How does a small helical protein get a grip on a set of β-strands? The site here mixes greasy side chains, which shed water when covered, with polar groups that need hydrogen-bond partners once that water is gone. It belongs to a gp53-like domain-containing protein from Dickeya.

The target sequence is: MNGYQVLPSGIIIQWGVGKTLAAGVINQTFPIVYPNNFFSVVITENNSVGWNYTGVTVYGQSNSTKEMLKGYGAFVRNGGSVEFSSDISYQFIAIGN

The starting binder, 81 residues long, is: SRKAKLEKARELLIKFLAYLKGDSDEEELIEAMAILQEIMQLMKQAGIPFPIAEGMKNPNMTFIEMLEPLLKKLEEEIKNS

Computed backbone of the complex, before any changes:
């Protein structure tokens, strides 16, 4: 499901999927707790059927910890409105040590 | 063009996998994450889903093993462009 791998360098890469909570909140527990530091994450859409015509999704991390990816996801509609809503699917890939 | 995006994505994926397989330090792997973001963006523009959800169907697979077949997929898509 969600997983992790220790790279030859000793850096730990962790990955998975999730959906936003109310108000677009991302509170995503990592598969394991980083022993030392969270460094960086890439978050992208998890849409296996491609885009429809209603908009795009955007994501960002904010105040993530060794235990948890934290941030927000939103749907940006044609016409420019931004919805921070629940159930927006994402994929993530994180690194740390 | 779609073909150009796919060719660039394949080139970057080779580099990204080399970072993961090598003895990269923290700074190098942070740089690799920017490369990964560009790969994801190029694949999205070419209509190819990134394979994390698909790879999660096999729990014995490492992250590198999930991504290596993507090189072959990109080669096939380039031929079909």
């Amino acid at each position: 499901m969600n997983g992790y791998q220790v790279l030859p360098s000793g850096i730990i890469i962790q990955w998975g999927v999730g959906k936003t909570l109310a108000a677009g909140v991302i509170n995503q527990t990592f598969p394991i707790v980083y022993p030392n530091n969270f460094f960086s994450v890439v978050i992208t859409e998890n849409n296996s059927v491609g885009w429809n015509y209603t908009g795009v999704t955007v994501y960002g991390q904010s105040n993530s910890t060794k235990e948890m990816l934290k941030g927000y996801g939103a749907f940006v509609r044609n016409g420019g409105s931004v919805e921070f809503s629940s159930d927006i699917s994402y994929q993530f890939i994180a690194i740390g040590n | 063009s779609r073909k150009a995006k796919l060719e660039k994505a394949r080139e970057l994926l080779i580099k990204f996998l080399a970072y993961l397989k090598g003895d990269s330090d923290e700074e190098e792997l942070i740089e690799a994450m920017a490369i990964l973001q560009e790969i994801m963006q190029l694949m999205k523009q070419a209509g190819i889903p990134f394979p994390i959800a698909e790879g999660m169907k096999n729990p014995n697979m490492t992250f590198i093993e999930m991504l290596e077949p993507l090189l072959k997929k990109l080669e096939e898509e380039i031929k079909n462009s």

The binder meets the site mainly with its second helix, the following loop and the start of its third helix. Each design modifies the template, meaning the best binder so far. Every structure, gain, loss and tie described here is computed rather than measured.

With p.Ile52Asn/p.Ala53Leu, the predicted association with the target improves. In the binder's loop, Ile52 lies against target Trp15, Gly16, Gln91 and Ile93, whereas Asn52 only grazes the surface. Leu53 takes over Trp15 and Ile93 while keeping alanine's backbone hydrogen bond to target Gln91. The hydrophobic anchor apparently moves along by one residue, though neither substitution is tested alone. Both enter the template.

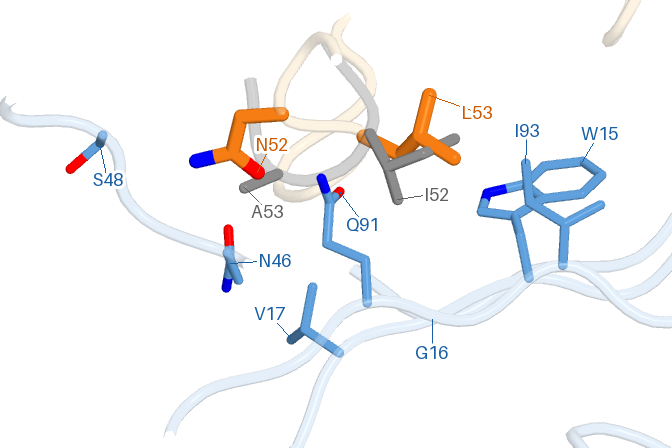
The p.Ile52Asn/p.Ala53Leu site near target Trp15, Gln91 and Ile93, with old side chains gray, new ones orange and target residues blue. Each close-up shows one of several predicted models, with close polar atoms joined by dashes; some don't hold up in repeat predictions, and the text doesn't count them.

In the p.Leu53Tyr/p.Met56Ala variant, the modelled bond with the target is weaker than in the template. Tyr53 gives up leucine's packing on target Trp15 and Ile93 and its backbone hydrogen bond. Loop residue 56 contributes little contact either way, so a poorly fitting ring is the likelier cause.

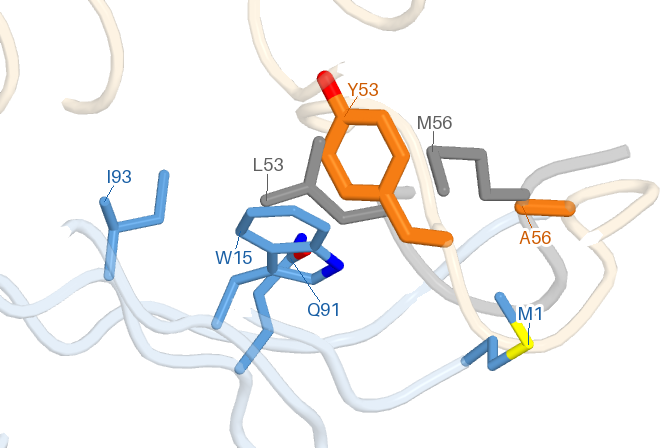
The p.Leu53Tyr/p.Met56Ala site with target Met1, Trp15, Gln91 and Ile93.

If p.Lys44Asp/p.Phe63Tyr were made, binding would be expected to suffer badly. In helix 2, the short Asp44 loses lysine's contact with target Trp51 and its hydrogen bond to the backbone of target Thr57. In helix 3, Tyr63 retains target Ile13 and Trp15 but leaves Ile93, perhaps because a hydroxyl suits that greasy patch poorly. The loop's backbone bonds to target Gln91 also disappear.

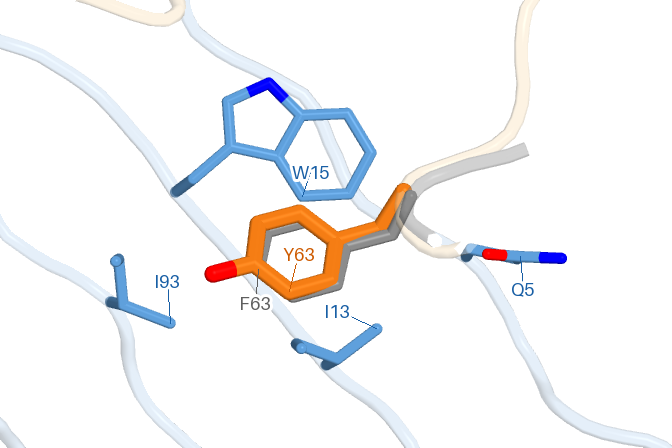
The p.Phe63Tyr substitution with target Gln5, Ile13, Trp15 and Ile93.

With p.Leu29Met/p.Pro69Asn, the computed association improves. Met29, in helix 2, covers target Ile11 and Ile95 just as leucine does, and position 69 in helix 3 has no lasting target contact before or after. Elsewhere, some contacts form and others lapse, leaving no clear explanation for the gain. Both substitutions are carried forward.

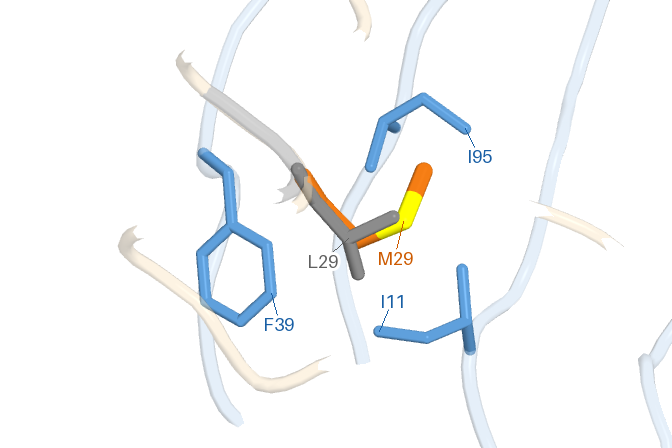
The p.Leu29Met substitution with target Ile11, Phe39 and Ile95.

In the p.Leu53Trp variant, the predicted bond is weaker than in the template. Tryptophan still reaches target Trp15, Gln91 and Ile93 and hydrogen-bonds to Gln91, but binder Thr62 comes away from target Gln5. As with tyrosine, a bulky ring seems harder to accommodate here than leucine.

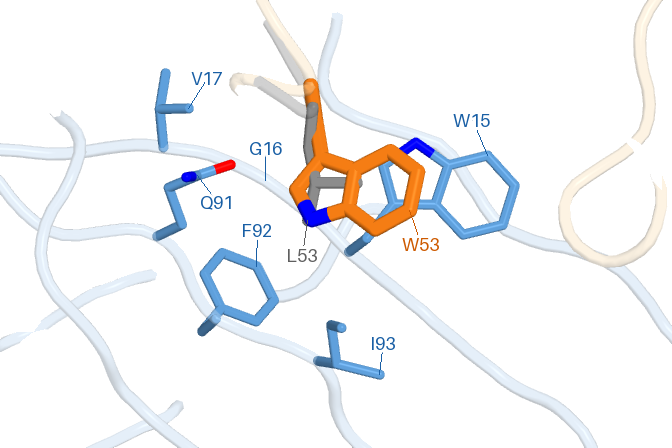
The p.Leu53Trp substitution with target Trp15, Gln91 and Ile93.

If p.Asp23Ile were made, binding would be expected to weaken. Asp23, in the loop before helix 2, only brushes target Ser9, while isoleucine rests on target Pro8. That added contact does not explain the loss; aspartate may simply suit the binder's loop better.

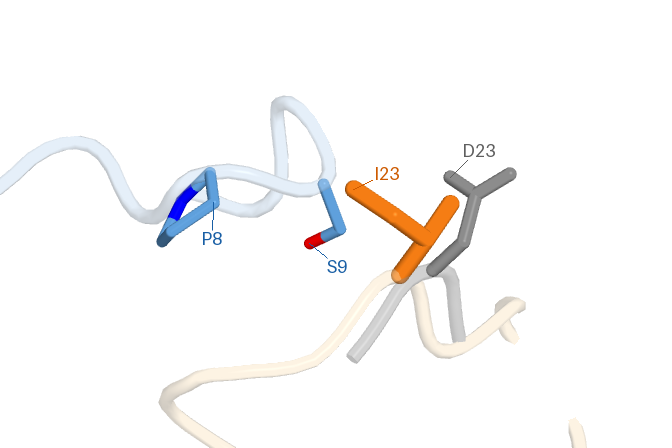
The p.Asp23Ile substitution with target Pro8 and Ser9.

With p.Asn58Phe, the predicted association holds. Loop residue Asn58 has no persistent partner, and phenylalanine reaches target Trp15 to no evident benefit. The template keeps asparagine.

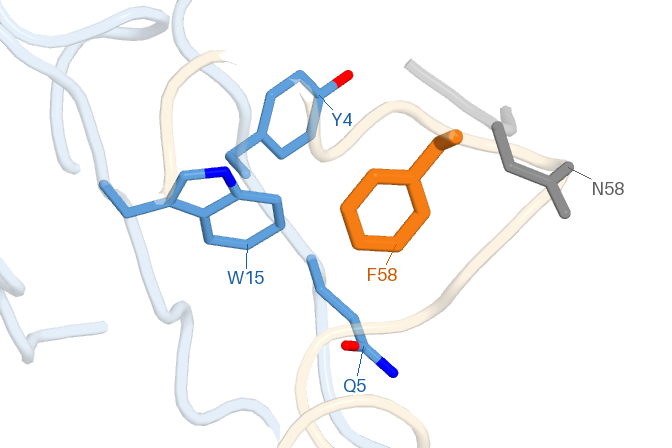
The p.Asn58Phe substitution with target Tyr4, Gln5 and Trp15, the old binder superimposed on the new pose.

In the p.Asp23His/p.Met33Gln variant, the computed bond is weaker than in the template. His23 remains at the fringe. Met33, in helix 2, spans target Ser40, Val41, Val42, Ile93 and Ile95; glutamine hydrogen-bonds to the Val41 backbone but abandons both isoleucines. That polar bond plausibly fails to repay the lost hydrophobic cover, although His23 may share the blame.

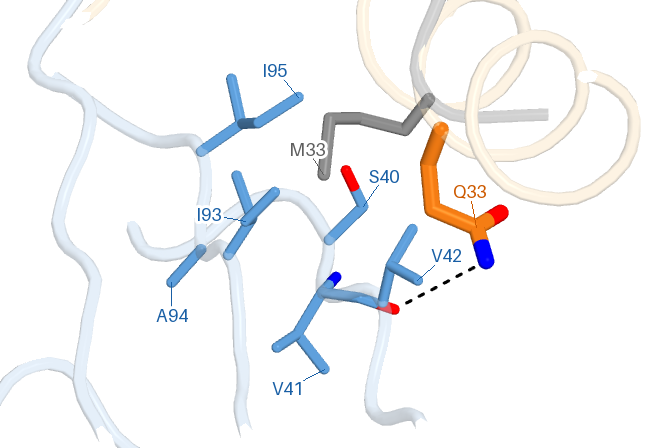
The p.Met33Gln substitution with target Val41, Val42, Ile93 and Ile95.

If p.Leu53Phe/p.Phe63Glu were made, predicted binding would be severely compromised. No reliable bound arrangement emerges. Both original residues cover target Trp15 and Ile93, so a ring at 53 and a charge at 63 disturb the same patch. Burying a carboxylate there is probably costly, but the effects cannot be separated.

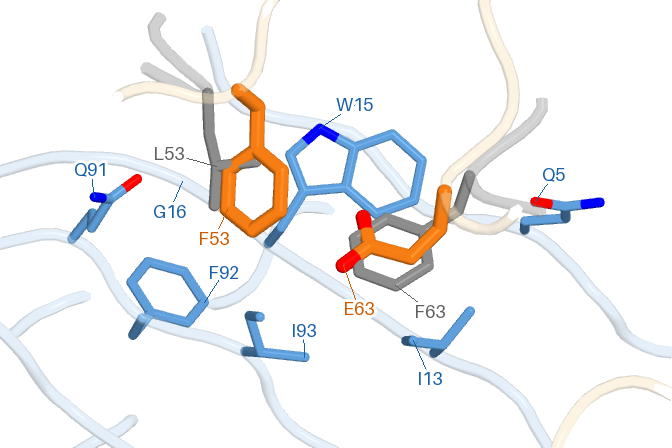
The p.Leu53Phe/p.Phe63Glu site with target Ile13, Trp15, Gln91 and Ile93.

With p.Met33Gln/p.Lys44Asn, the modelled association deteriorates sharply. Again, the binder cannot be placed with confidence. The design removes both methionine's broad hydrophobic contact and the salt bridge Lys44 makes to target Glu45 in this template, which may loosen helix 2 at two points.

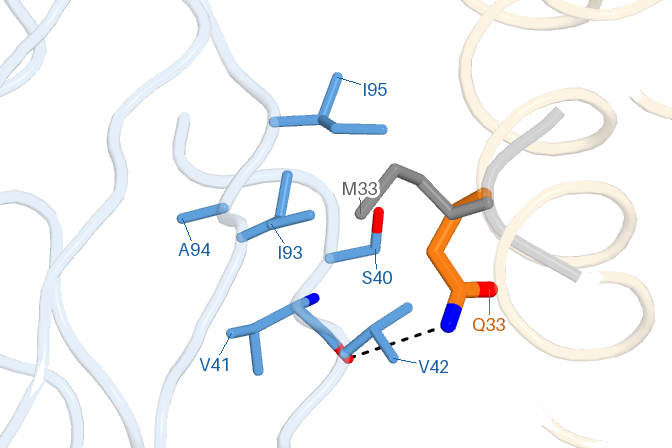
The p.Met33Gln substitution with target Ser40, Val42, Ile93 and Ile95.

In the p.Glu26Asp/p.Glu54Phe variant, the predicted bond is weaker than in the template. Asp26, in helix 2, stays on target Phe39 and adds contact with Ile11 and a hydrogen bond to Asn97. In the loop, Glu54 lies on target Val17, whereas Phe54 moves onto Trp15, Gly16, Gln91 and Ile93. Binder Leu53 loses Trp15, suggesting that the neighbors compete for one surface.

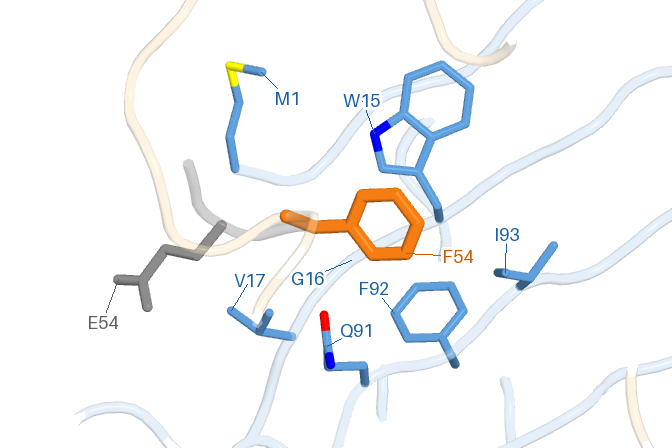
The p.Glu54Phe substitution with target Trp15, Val17, Gln91 and Ile93.

If p.Phe50His/p.Glu54Thr were made, binding would be expected to decline. The more polar His50 loses phenylalanine's hold on target Ile93, while Thr54 loses the backbone hydrogen bond to target Met1 and only skims Val17. Binder Leu53 also lets go of target Gln91, so the loop as a whole seems less well seated.

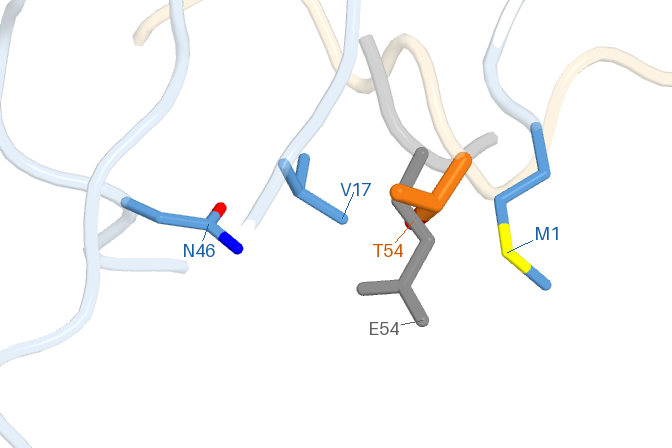
The p.Glu54Thr substitution with target Met1, Val17 and Asn46.

With p.Met40Ile, the predicted association improves. Met40, in helix 2, touches target Val42 and Thr44, while isoleucine keeps only Thr44. The contacts do not account for the gain, though a compact, less flexible side chain may cost less to fix in place. Ile40 joins the template.

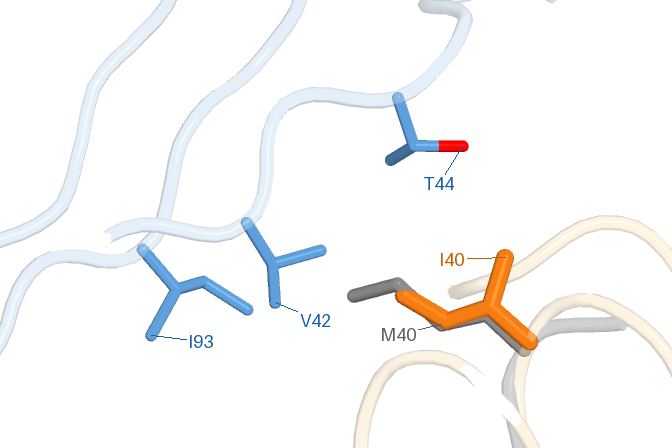
The p.Met40Ile substitution with target Val42, Thr44 and Ile93.

In the p.Glu26Ala/p.Leu36Ala variant, the modelled bond is weaker than in the template. Ala26 still meets target Phe39, but further along helix 2, Ala36 cannot reach target Val42 and Ile93 as leucine does. Binder Leu53 loses Ile93 too. A gap in the hydrophobic core of the interface is the likely cost.

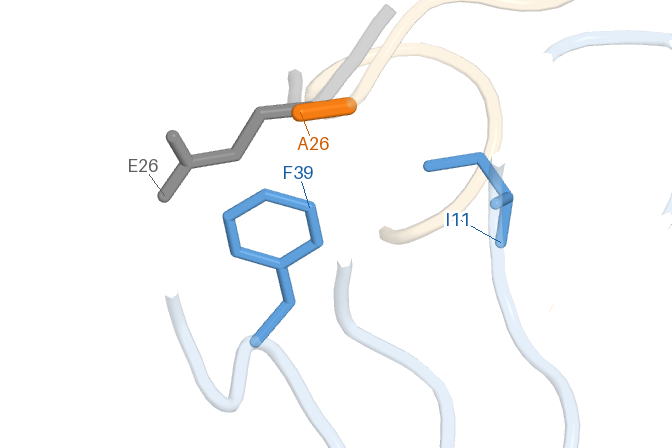
The p.Glu26Ala substitution with target Ile11 and Phe39.

If p.Lys44Arg/p.Met56Ile were made, predicted binding would be essentially untouched. Arginine preserves lysine's contact with target Trp51 and forms a salt bridge to target Glu45, while Ile56 replaces methionine against target Trp15. Each keeps the chemistry of its predecessor, which may explain the tie. Neither is adopted.

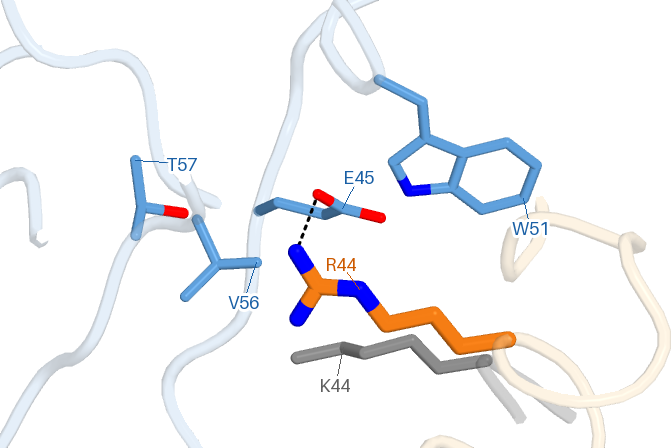
The p.Lys44Arg substitution with target Glu45, Trp51 and Thr57.

With p.Asn58Phe/p.Leu67Gly, the computed association holds. Neither the loop position nor position 67 in helix 3 engages the target consistently, before or after. The template stays as it is.

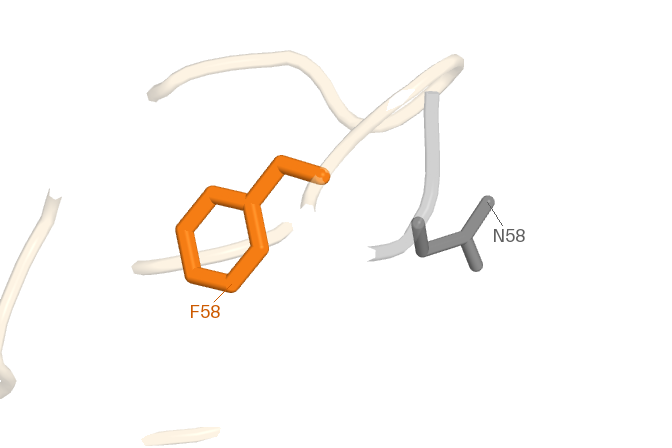
The p.Asn58Phe substitution, with no target residue near enough to draw.

In the p.Asn58Phe variant, now made alone on the template carrying Ile40, the predicted bond is about as strong as before. The ring reaches target Tyr4 and Trp15, which asparagine does not, but these peripheral contacts seem to add little. Asn58 stays.

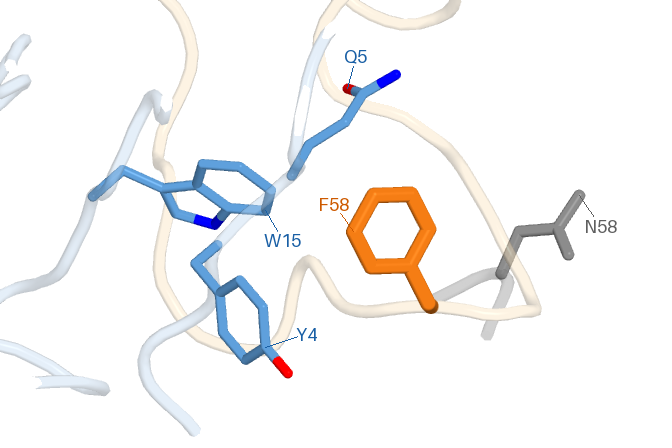
The p.Asn58Phe substitution beside target Tyr4, Gln5 and Trp15, with the old binder overlaid on the new pose.

The best design overall carries p.Leu29Met/p.Met40Ile/p.Ile52Asn/p.Ala53Leu/p.Pro69Asn. It is predicted to bind far better than the starting binder, with a confidently modelled interface.

Its sequence is: SRKAKLEKARELLIKFLAYLKGDSDEEEMIEAMAILQEIIQLMKQAGIPFPNLEGMKNPNMTFIEMLENLLKKLEEEIKNS

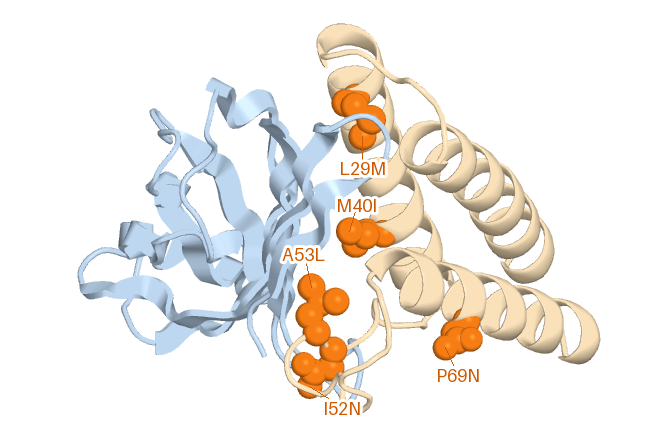
The final complex, with the target pale blue, the binder pale orange and side chains that differ from the start as orange spheres.

The predictions favor well-fitted hydrophobic cover over the target's strands, especially Trp15 and Ile93. Binder Met33, Leu36, Phe50, Leu53 and Phe63 converge on Ile93, flanked by Met29 on target Ile11 and Ile95 and by Ile40 on target Thr44. Single substitutions support leucine over tryptophan at 53 and isoleucine over methionine at 40; the other core preferences rest on paired changes. Around this core, the favored designs keep backbone hydrogen bonds to target Gln91 and Gln5, and a long, positive side chain at binder position 44 near target Trp51 and Glu45.

The same predictions argue against polar groups at binder positions 33, 50 and 63, alanine at 36, short polar or acidic residues at 44, aromatic rings at 53 or 54, and replacing Asp23. Extra contact alone, as with Phe58, brings no predicted gain.